Biochemist: Our target is a Brevundimonas protein with a tetracycline repressor-like C-terminal domain: MRNVSAGVRCGDMIALLNDALSEGAIRRGVEVDQVAFELIAHWASANVAALMDDQKQFRRARLASSRLVQAVRSE

The starting antibody Fv is: VH: QVQLVQSGAEVKKPGASVKVSCRASGYNLGIYAISWVRQAPGQGLEWMGWITFLFGYTDYSQKLQGRVTMTTDTSTNTVYMELRTLQSDDTAVYYCARGFMEFIGGRTIYEIDVWGQGTTVTVSS VL: DVVMTQSPLSLPVTLGQPASISCRSSQSLQVNDGNNLLNWFQQGPGQSPRRLIYKASNRDSGVPDRFSGSGSGTDFTLKISRVEAEDVGVYYCMQGFQLPLTFGGGTKVEIK

The two are predicted to dock like this:
Amino acid sequence: MRNVSAGVRCGDMIALLNDALSEGAIRRGVEVDQVAFELIAHWASANVAALMDDQKQFRRARLASSRLVQAVRSE
Amino acid sequence: QVQLVQSGAEVKKPGASVKVSCRASGYNLGIYAISWVRQAPGQGLEWMGWITFLFGYTDYSQKLQGRVTMTTDTSTNTVYMELRTLQSDDTAVYYCARGFMEFIGGRTIYEIDVWGQGTTVTVSS
Amino acid sequence: DVVMTQSPLSLPVTLGQPASISCRSSQSLQVNDGNNLLNWFQQGPGQSPRRLIYKASNRDSGVPDRFSGSGSGTDFTLKISRVEAEDVGVYYCMQGFQLPLTFGGGTKVEIK
């Protein structure tokens, strides 16, 4: 099943990550702007892969997003 | 206090669809995922699928593939699960549960920690 | 799919006495860092599940220390050192090692 979410703006992602930081869900010192950019880039790659019916690249993009979230999540 | 609050009980006829909501209270779902798990009367727990909140990536159980759709609404911090073409054996309590995934040793692994209160769906003629 | 098998299915226990629940998986749940992706949940009568133990042996926040988890690989155990009245309910193990997530069949703990 392909991702059905509408477009995600960088500003909205930054706000969401700042909320997560204030809640203690992500580690202090995280470069929020950079993480937002990378997450959106992975999501854009996933959308292109889905349009091309490229399941391997879709899985790679999803994995990259998951790994980035894990890397910034608090222990 | 962190809570997942689900929509109310539903009574449906065979062939109909049901859409259950799950809203987070006390925290933002943004970096988490939501699993849906159901429990038929007197039975155990059956995983239905899962959706990441931020971008809506889904994985559905093979048994339910084609009948289930999960979506998110980031503006209301809510996840929806829709189950179509209902039959009597779909009668169950449907739970949403917060989770997340970790990447360890080259593999993705999964956790579920906080559960919603459950939504009873009854399918009868 | 990873098959999870619990025993016993029913466990009547006298108040104040210990209880022990077994969970076996059809394949190892151990990852390269040594962690075992096995969770335990408690479901009281008429209630939703509540996580007790994650990664085989870590107690969740607010879980009394009379609950402990142990085991590795394919064999896991949940122990209650002294059963209290509020411990009645059904206990489930779950593997988080791979999709689909799968649960044990449950163990009903009741006071005899």

Where does it sit?

Structural biologist: On a mostly helical site, with hydrophobic M13, L39 and W43 and charged E23, R62 and R73. Structures and outcomes here are computed, so experiments might disagree. HC and LC mark the antibody's heavy and light chains, unprefixed residues are the target's, and each chain is numbered sequentially. Each variant is compared with the template, our best design so far.

Biochemist: HC L54 touches M13; HC F55 touches V8, M13, L39 and W43; HC E102 touches Q70. Does HC L54F/F55W/E102D enhance affinity?

Structural biologist: No, predicted affinity is greatly diminished, and no reliable pose emerges. Enlarging both neighbours may crowd the hydrophobic patch.

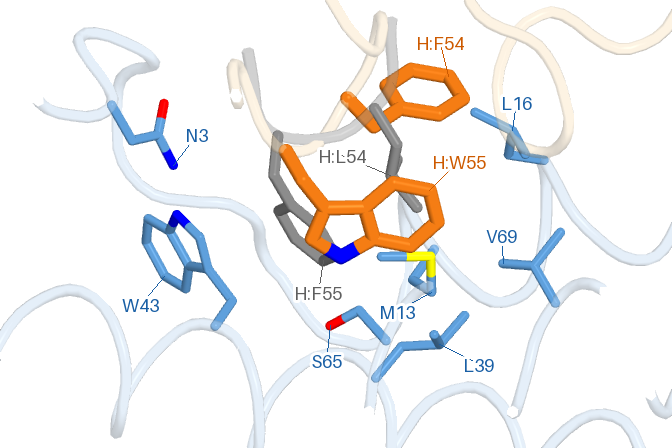
HC F55W and L54F overlaid on the template pose near M13 and W43, with old side chains gray, new ones orange and target residues blue. Here and below, any dashes link polar atoms that lie close in one sampled model; a bond that most other predictions lack is treated as absent in the text.

Biochemist: HC E102 meets Q70, HC F103 meets L63, R67 and Q70, and LC D33 has no stable contact. Briefly: HC E102P/F103L with LC D33K, and binding?

Structural biologist: The prediction is that they impair it. Without a trustworthy pose, the cause is unclear.

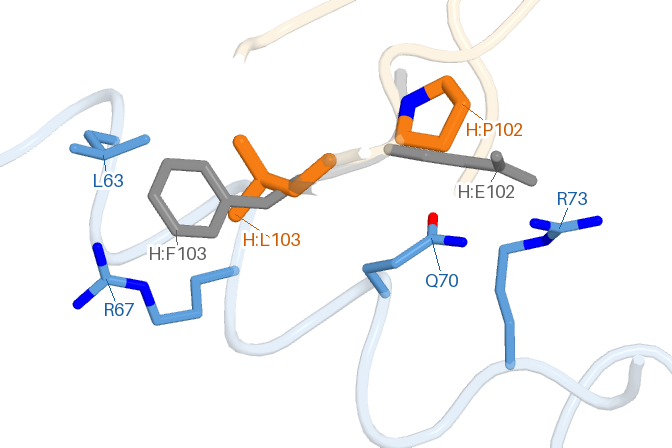
HC F103L and E102P near R67 and Q70.

Biochemist: HC Y27, HC Y32 and HC T108 graze E23, A25 and L63 respectively; HC G56 has no regular partner. Is HC Y27F/Y32G/G56N/T108L the better binder?

Structural biologist: No, predicted far worse, with its placement uncertain. Adding and removing glycines might reshape the loops.

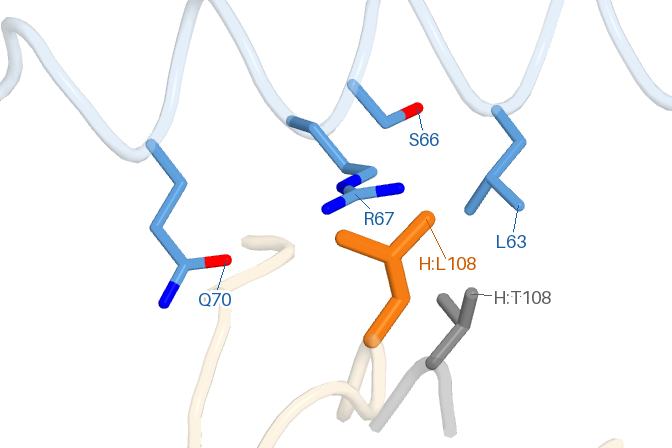
HC T108L overlaid on the template pose near L63 and Q70.

Biochemist: HC F103L alters the L63 and R67 contact again, while LC D33K/L37A changes residues without lasting contacts. Does this variant hold on more tightly?

Structural biologist: Seemingly not; its modelled grip loosens sharply, leaving no dependable pose. Perhaps LC L37 supports the binding loops.

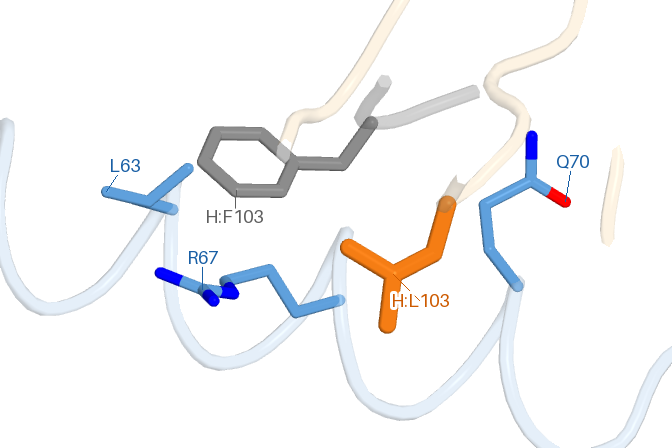
HC F103L near L63, R67 and Q70.

Biochemist: HC L54 and HC F55 cover the hydrophobic patch, HC Y57 meets A46, F58 and R62, and HC M101 meets S66 and R73. Is HC L54R/F55L/Y57V/M101V tolerated?

Structural biologist: No, much predicted affinity is lost, and the pose is unresolved. Shrinking aromatics while putting charge beside M13 plausibly spoils the packing.

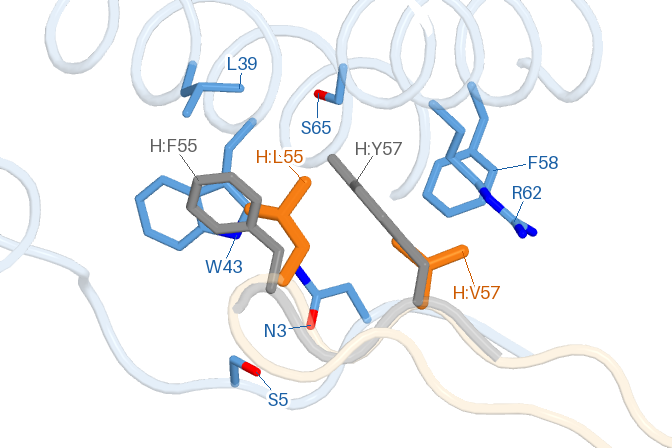
HC F55L and Y57V overlaid on the template pose near W43 and F58.

Biochemist: HC Y27F/Y57W/F103L changes the rings beside E23, A46 and L63, respectively. Is affinity enhanced?

Structural biologist: Yes, computed affinity rises, and this becomes the template. HC W57 reaches V4, W43 and S65, keeping A46 and R62. HC F27 still grazes E23, and HC L103 gives up L63. The broader indole may fill the site better, though no mutation is isolated.

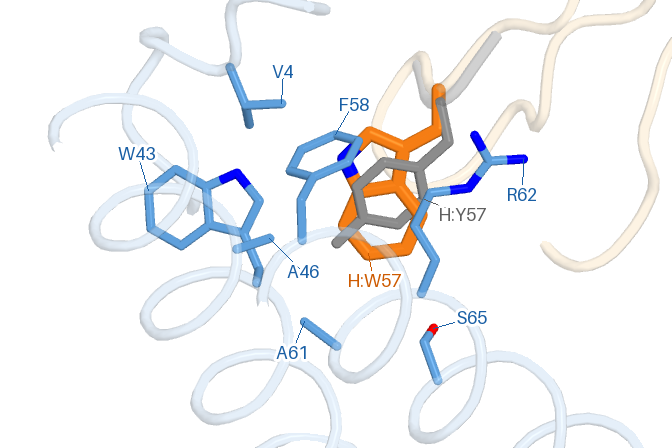
HC Y57W near W43, A46 and R62.

Biochemist: HC N28's backbone hydrogen-bonds to E23, HC Y32 brushes A25, and HC F55 covers the hydrophobic patch. What does HC N28H/Y32S/F55L do to binding?

Structural biologist: Essentially no predicted effect, so the template stays. HC H28 adds a hydrogen bond to E23 and contact with D19, while HC S32 loses A25 and HC L55 loses L39. Gains and losses may cancel.

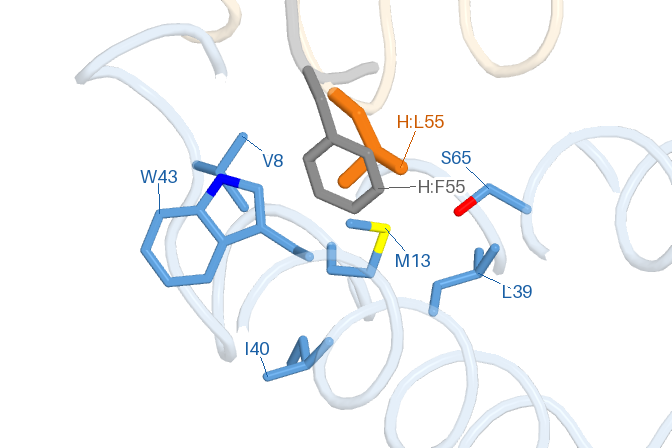
HC F55L near V8, M13 and W43.

Biochemist: In this template HC N28 bonds to E23, HC E102 forms a salt bridge with R73, and LC D33 remains unengaged. Is HC N28T/E102P with LC D33K better?

Structural biologist: Yes, predicted better, making it the new template. HC T28 touches D19 and adds a hydrogen bond to E23, which may help offset the lost salt bridge. HC P102 only skims Q70 and R73, and LC K33 finds no partner. The backbone bond to Q70 shifts from HC L103 to HC M101.

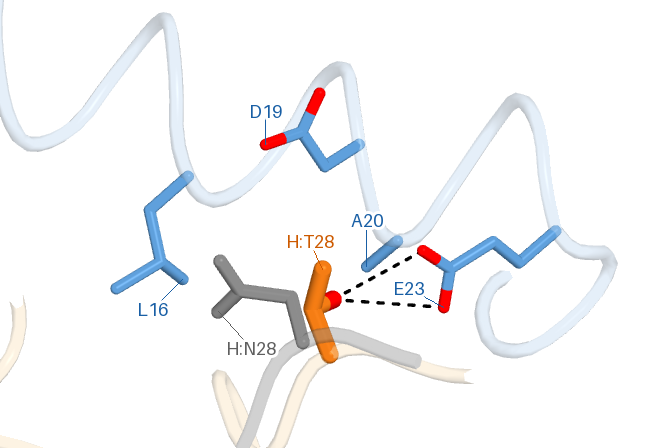
HC N28T near D19 and E23.

Biochemist: HC I31 lies against A25, V69 and R73, HC D59 pairs with R62, and HC L103 meets R67. Does HC I31V/D59E/L103I grip more tightly?

Structural biologist: Seemingly not; the predicted grip loosens. HC E59 keeps the salt bridge and HC I103 touches R67 and Q70, but HC V31 retains only V69. Valine may be too short there.

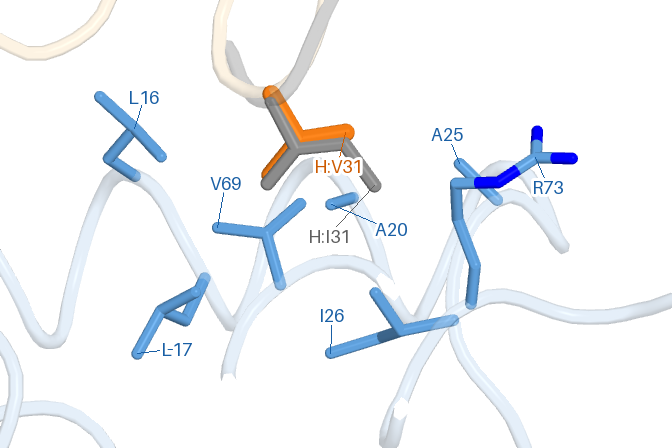
HC I31V near A25, V69 and R73.

Biochemist: HC F27 brushes E23, HC T28 bonds to it, and HC G30 grazes L16. Is HC F27D/T28I/G30D tolerated?

Structural biologist: No, predicted affinity falls steeply, with no credible pose. The hydroxyl is gone, and the new carboxylates may repel D19 and E23.

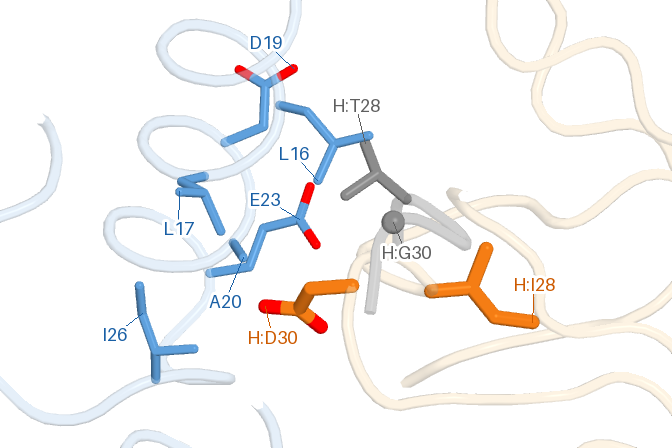
HC T28I and G30D overlaid on the template pose near L16, D19 and E23.

Biochemist: HC F27 and HC T28 border E23, HC F55 contacts M13, L39 and W43, and HC D59 pairs with R62. Does HC F27M/T28Y/F55W/D59S enhance affinity?

Structural biologist: No, computed affinity is greatly diminished, and placement is uncertain. Disturbing the polar anchors at E23 and R62 together could be responsible.

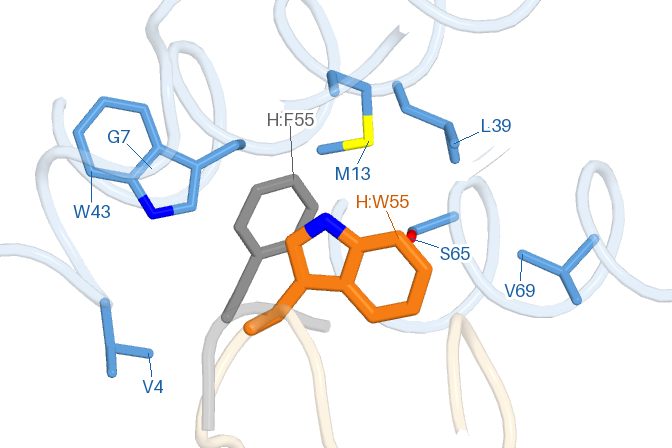
HC F55W overlaid on the template pose near M13, L39 and W43.

Biochemist: HC T58 skims R62, HC D59 pairs with it, and HC F100 rests against R73. Briefly: HC T58A/D59N/F100W and binding?

Structural biologist: They severely impair predicted binding. HC A58 and HC W100 keep the same partners, but HC N59 offers R62 only a hydrogen bond, and HC M101 loses its bond to Q70. The missing charge pairing is a likely contributor.

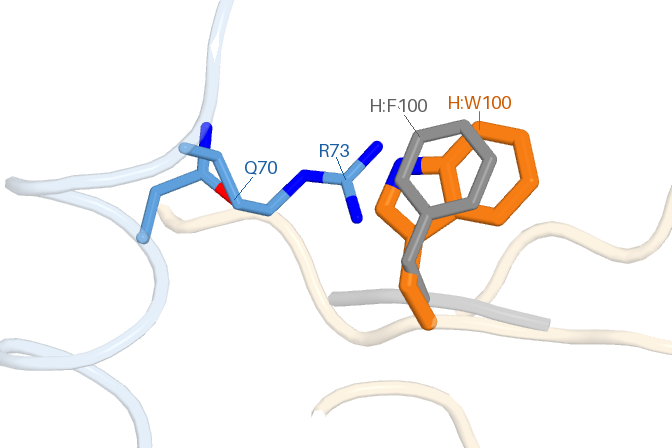
HC F100W near Q70 and R73.

Biochemist: HC L54 touches M13, L16 and L39, and HC F55 touches M13, L39 and W43. HC M101's backbone bonds to Q70, and HC P102 brushes Q70 and R73. Is HC L54P/F55W/M101Q/P102Q the better binder?

Structural biologist: Yes, predicted better, and it becomes the template. HC P54 keeps only M13, while HC W55 adds V8, I40 and a hydrogen bond to S65. HC Q101 bonds to S66 and, through its backbone, R73; HC Q102 makes only glancing contacts. Proline may make room for tryptophan, which fares poorly in the variants with leucine or phenylalanine beside it, although those carry other mutations.

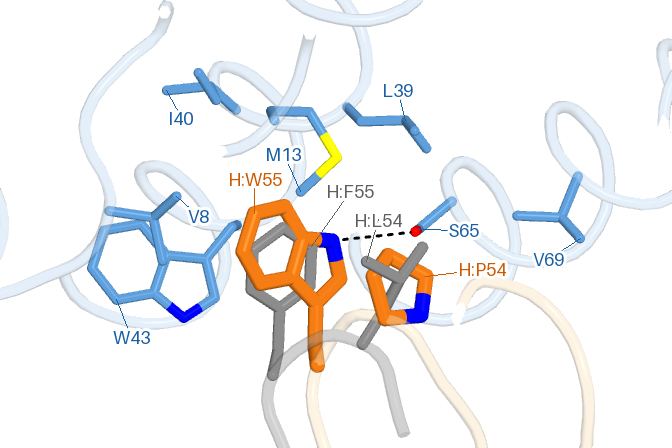
HC F55W and L54P near M13, I40 and S65.

Biochemist: HC G30 grazes L16, HC T58's backbone bonds to R62, and HC T108 now hydrogen-bonds to Q70. Does HC G30E/T58I/T108D hold more tightly?

Structural biologist: Seemingly not; its modelled hold is far weaker. HC E30 settles against L16, but both hydrogen bonds disappear, which probably outweighs that gain.

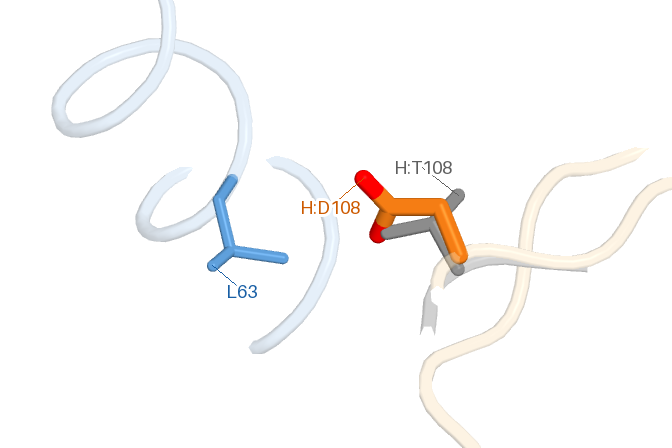
HC T108D near L63, with the template overlaid on the variant's pose.

Biochemist: HC T28 bonds to and nestles against E23, HC Y32 meets A25, and HC F53 has no consistent partner. Is HC T28S/Y32N/F53L tolerated?

Structural biologist: No, predicted affinity drops sharply. HC S28 keeps the bonds without the packing, HC N32 leaves A25, and HC W55 loses its bond to S65. HC L53 remains unengaged, so phenylalanine there may have braced the loop.

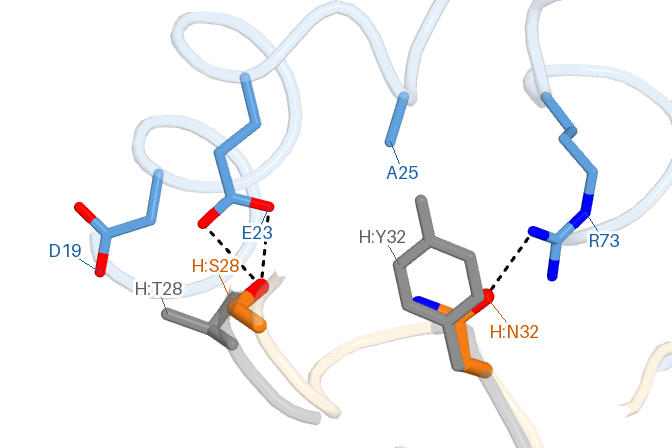
HC T28S and Y32N near E23, A25 and R73.

Biochemist: Which design is best overall?

Structural biologist: The one carrying HC Y27F/N28T/L54P/F55W/Y57W/M101Q/E102Q/F103L and LC D33K, predicted to bind far better than the start: VH: QVQLVQSGAEVKKPGASVKVSCRASGFTLGIYAISWVRQAPGQGLEWMGWITFPWGWTDYSQKLQGRVTMTTDTSTNTVYMELRTLQSDDTAVYYCARGFQQLIGGRTIYEIDVWGQGTTVTVSS VL: DVVMTQSPLSLPVTLGQPASISCRSSQSLQVNKGNNLLNWFQQGPGQSPRRLIYKASNRDSGVPDRFSGSGSGTDFTLKISRVEAEDVGVYYCMQGFQLPLTFGGGTKVEIK

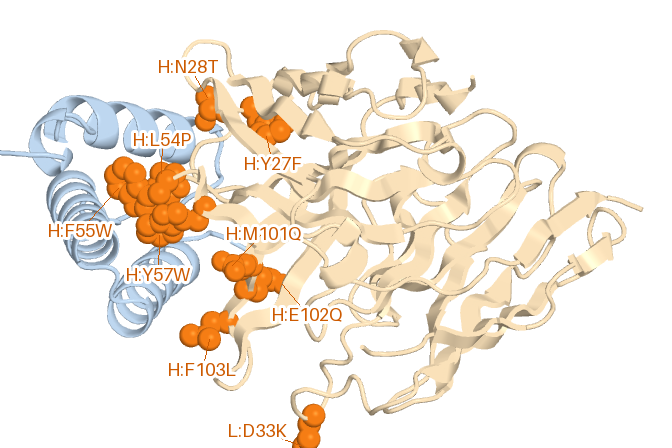
The final complex, with the target pale blue, the binder pale orange and mutated side chains as orange spheres.

Biochemist: What does this target want from a binder?

Structural biologist: The predictions favor a heavy-chain interface with large aromatics, HC W55 and HC W57, on the hydrophobic surface from M13 to F58, and compact HC P54 alongside. Hydrophobic HC I31 covers A25 and V69, and aromatic HC F100 lies against R73. Around these they favor polar partners: HC T28 for E23, acidic HC D59 for R62, HC Q101 for S66 and HC T108 for Q70.

They disfavor acids at HC 30, phenylalanine or arginine at HC 54, shortening HC I31 and neutralizing HC D59. Since every variant combines mutations, each individual preference remains an inference.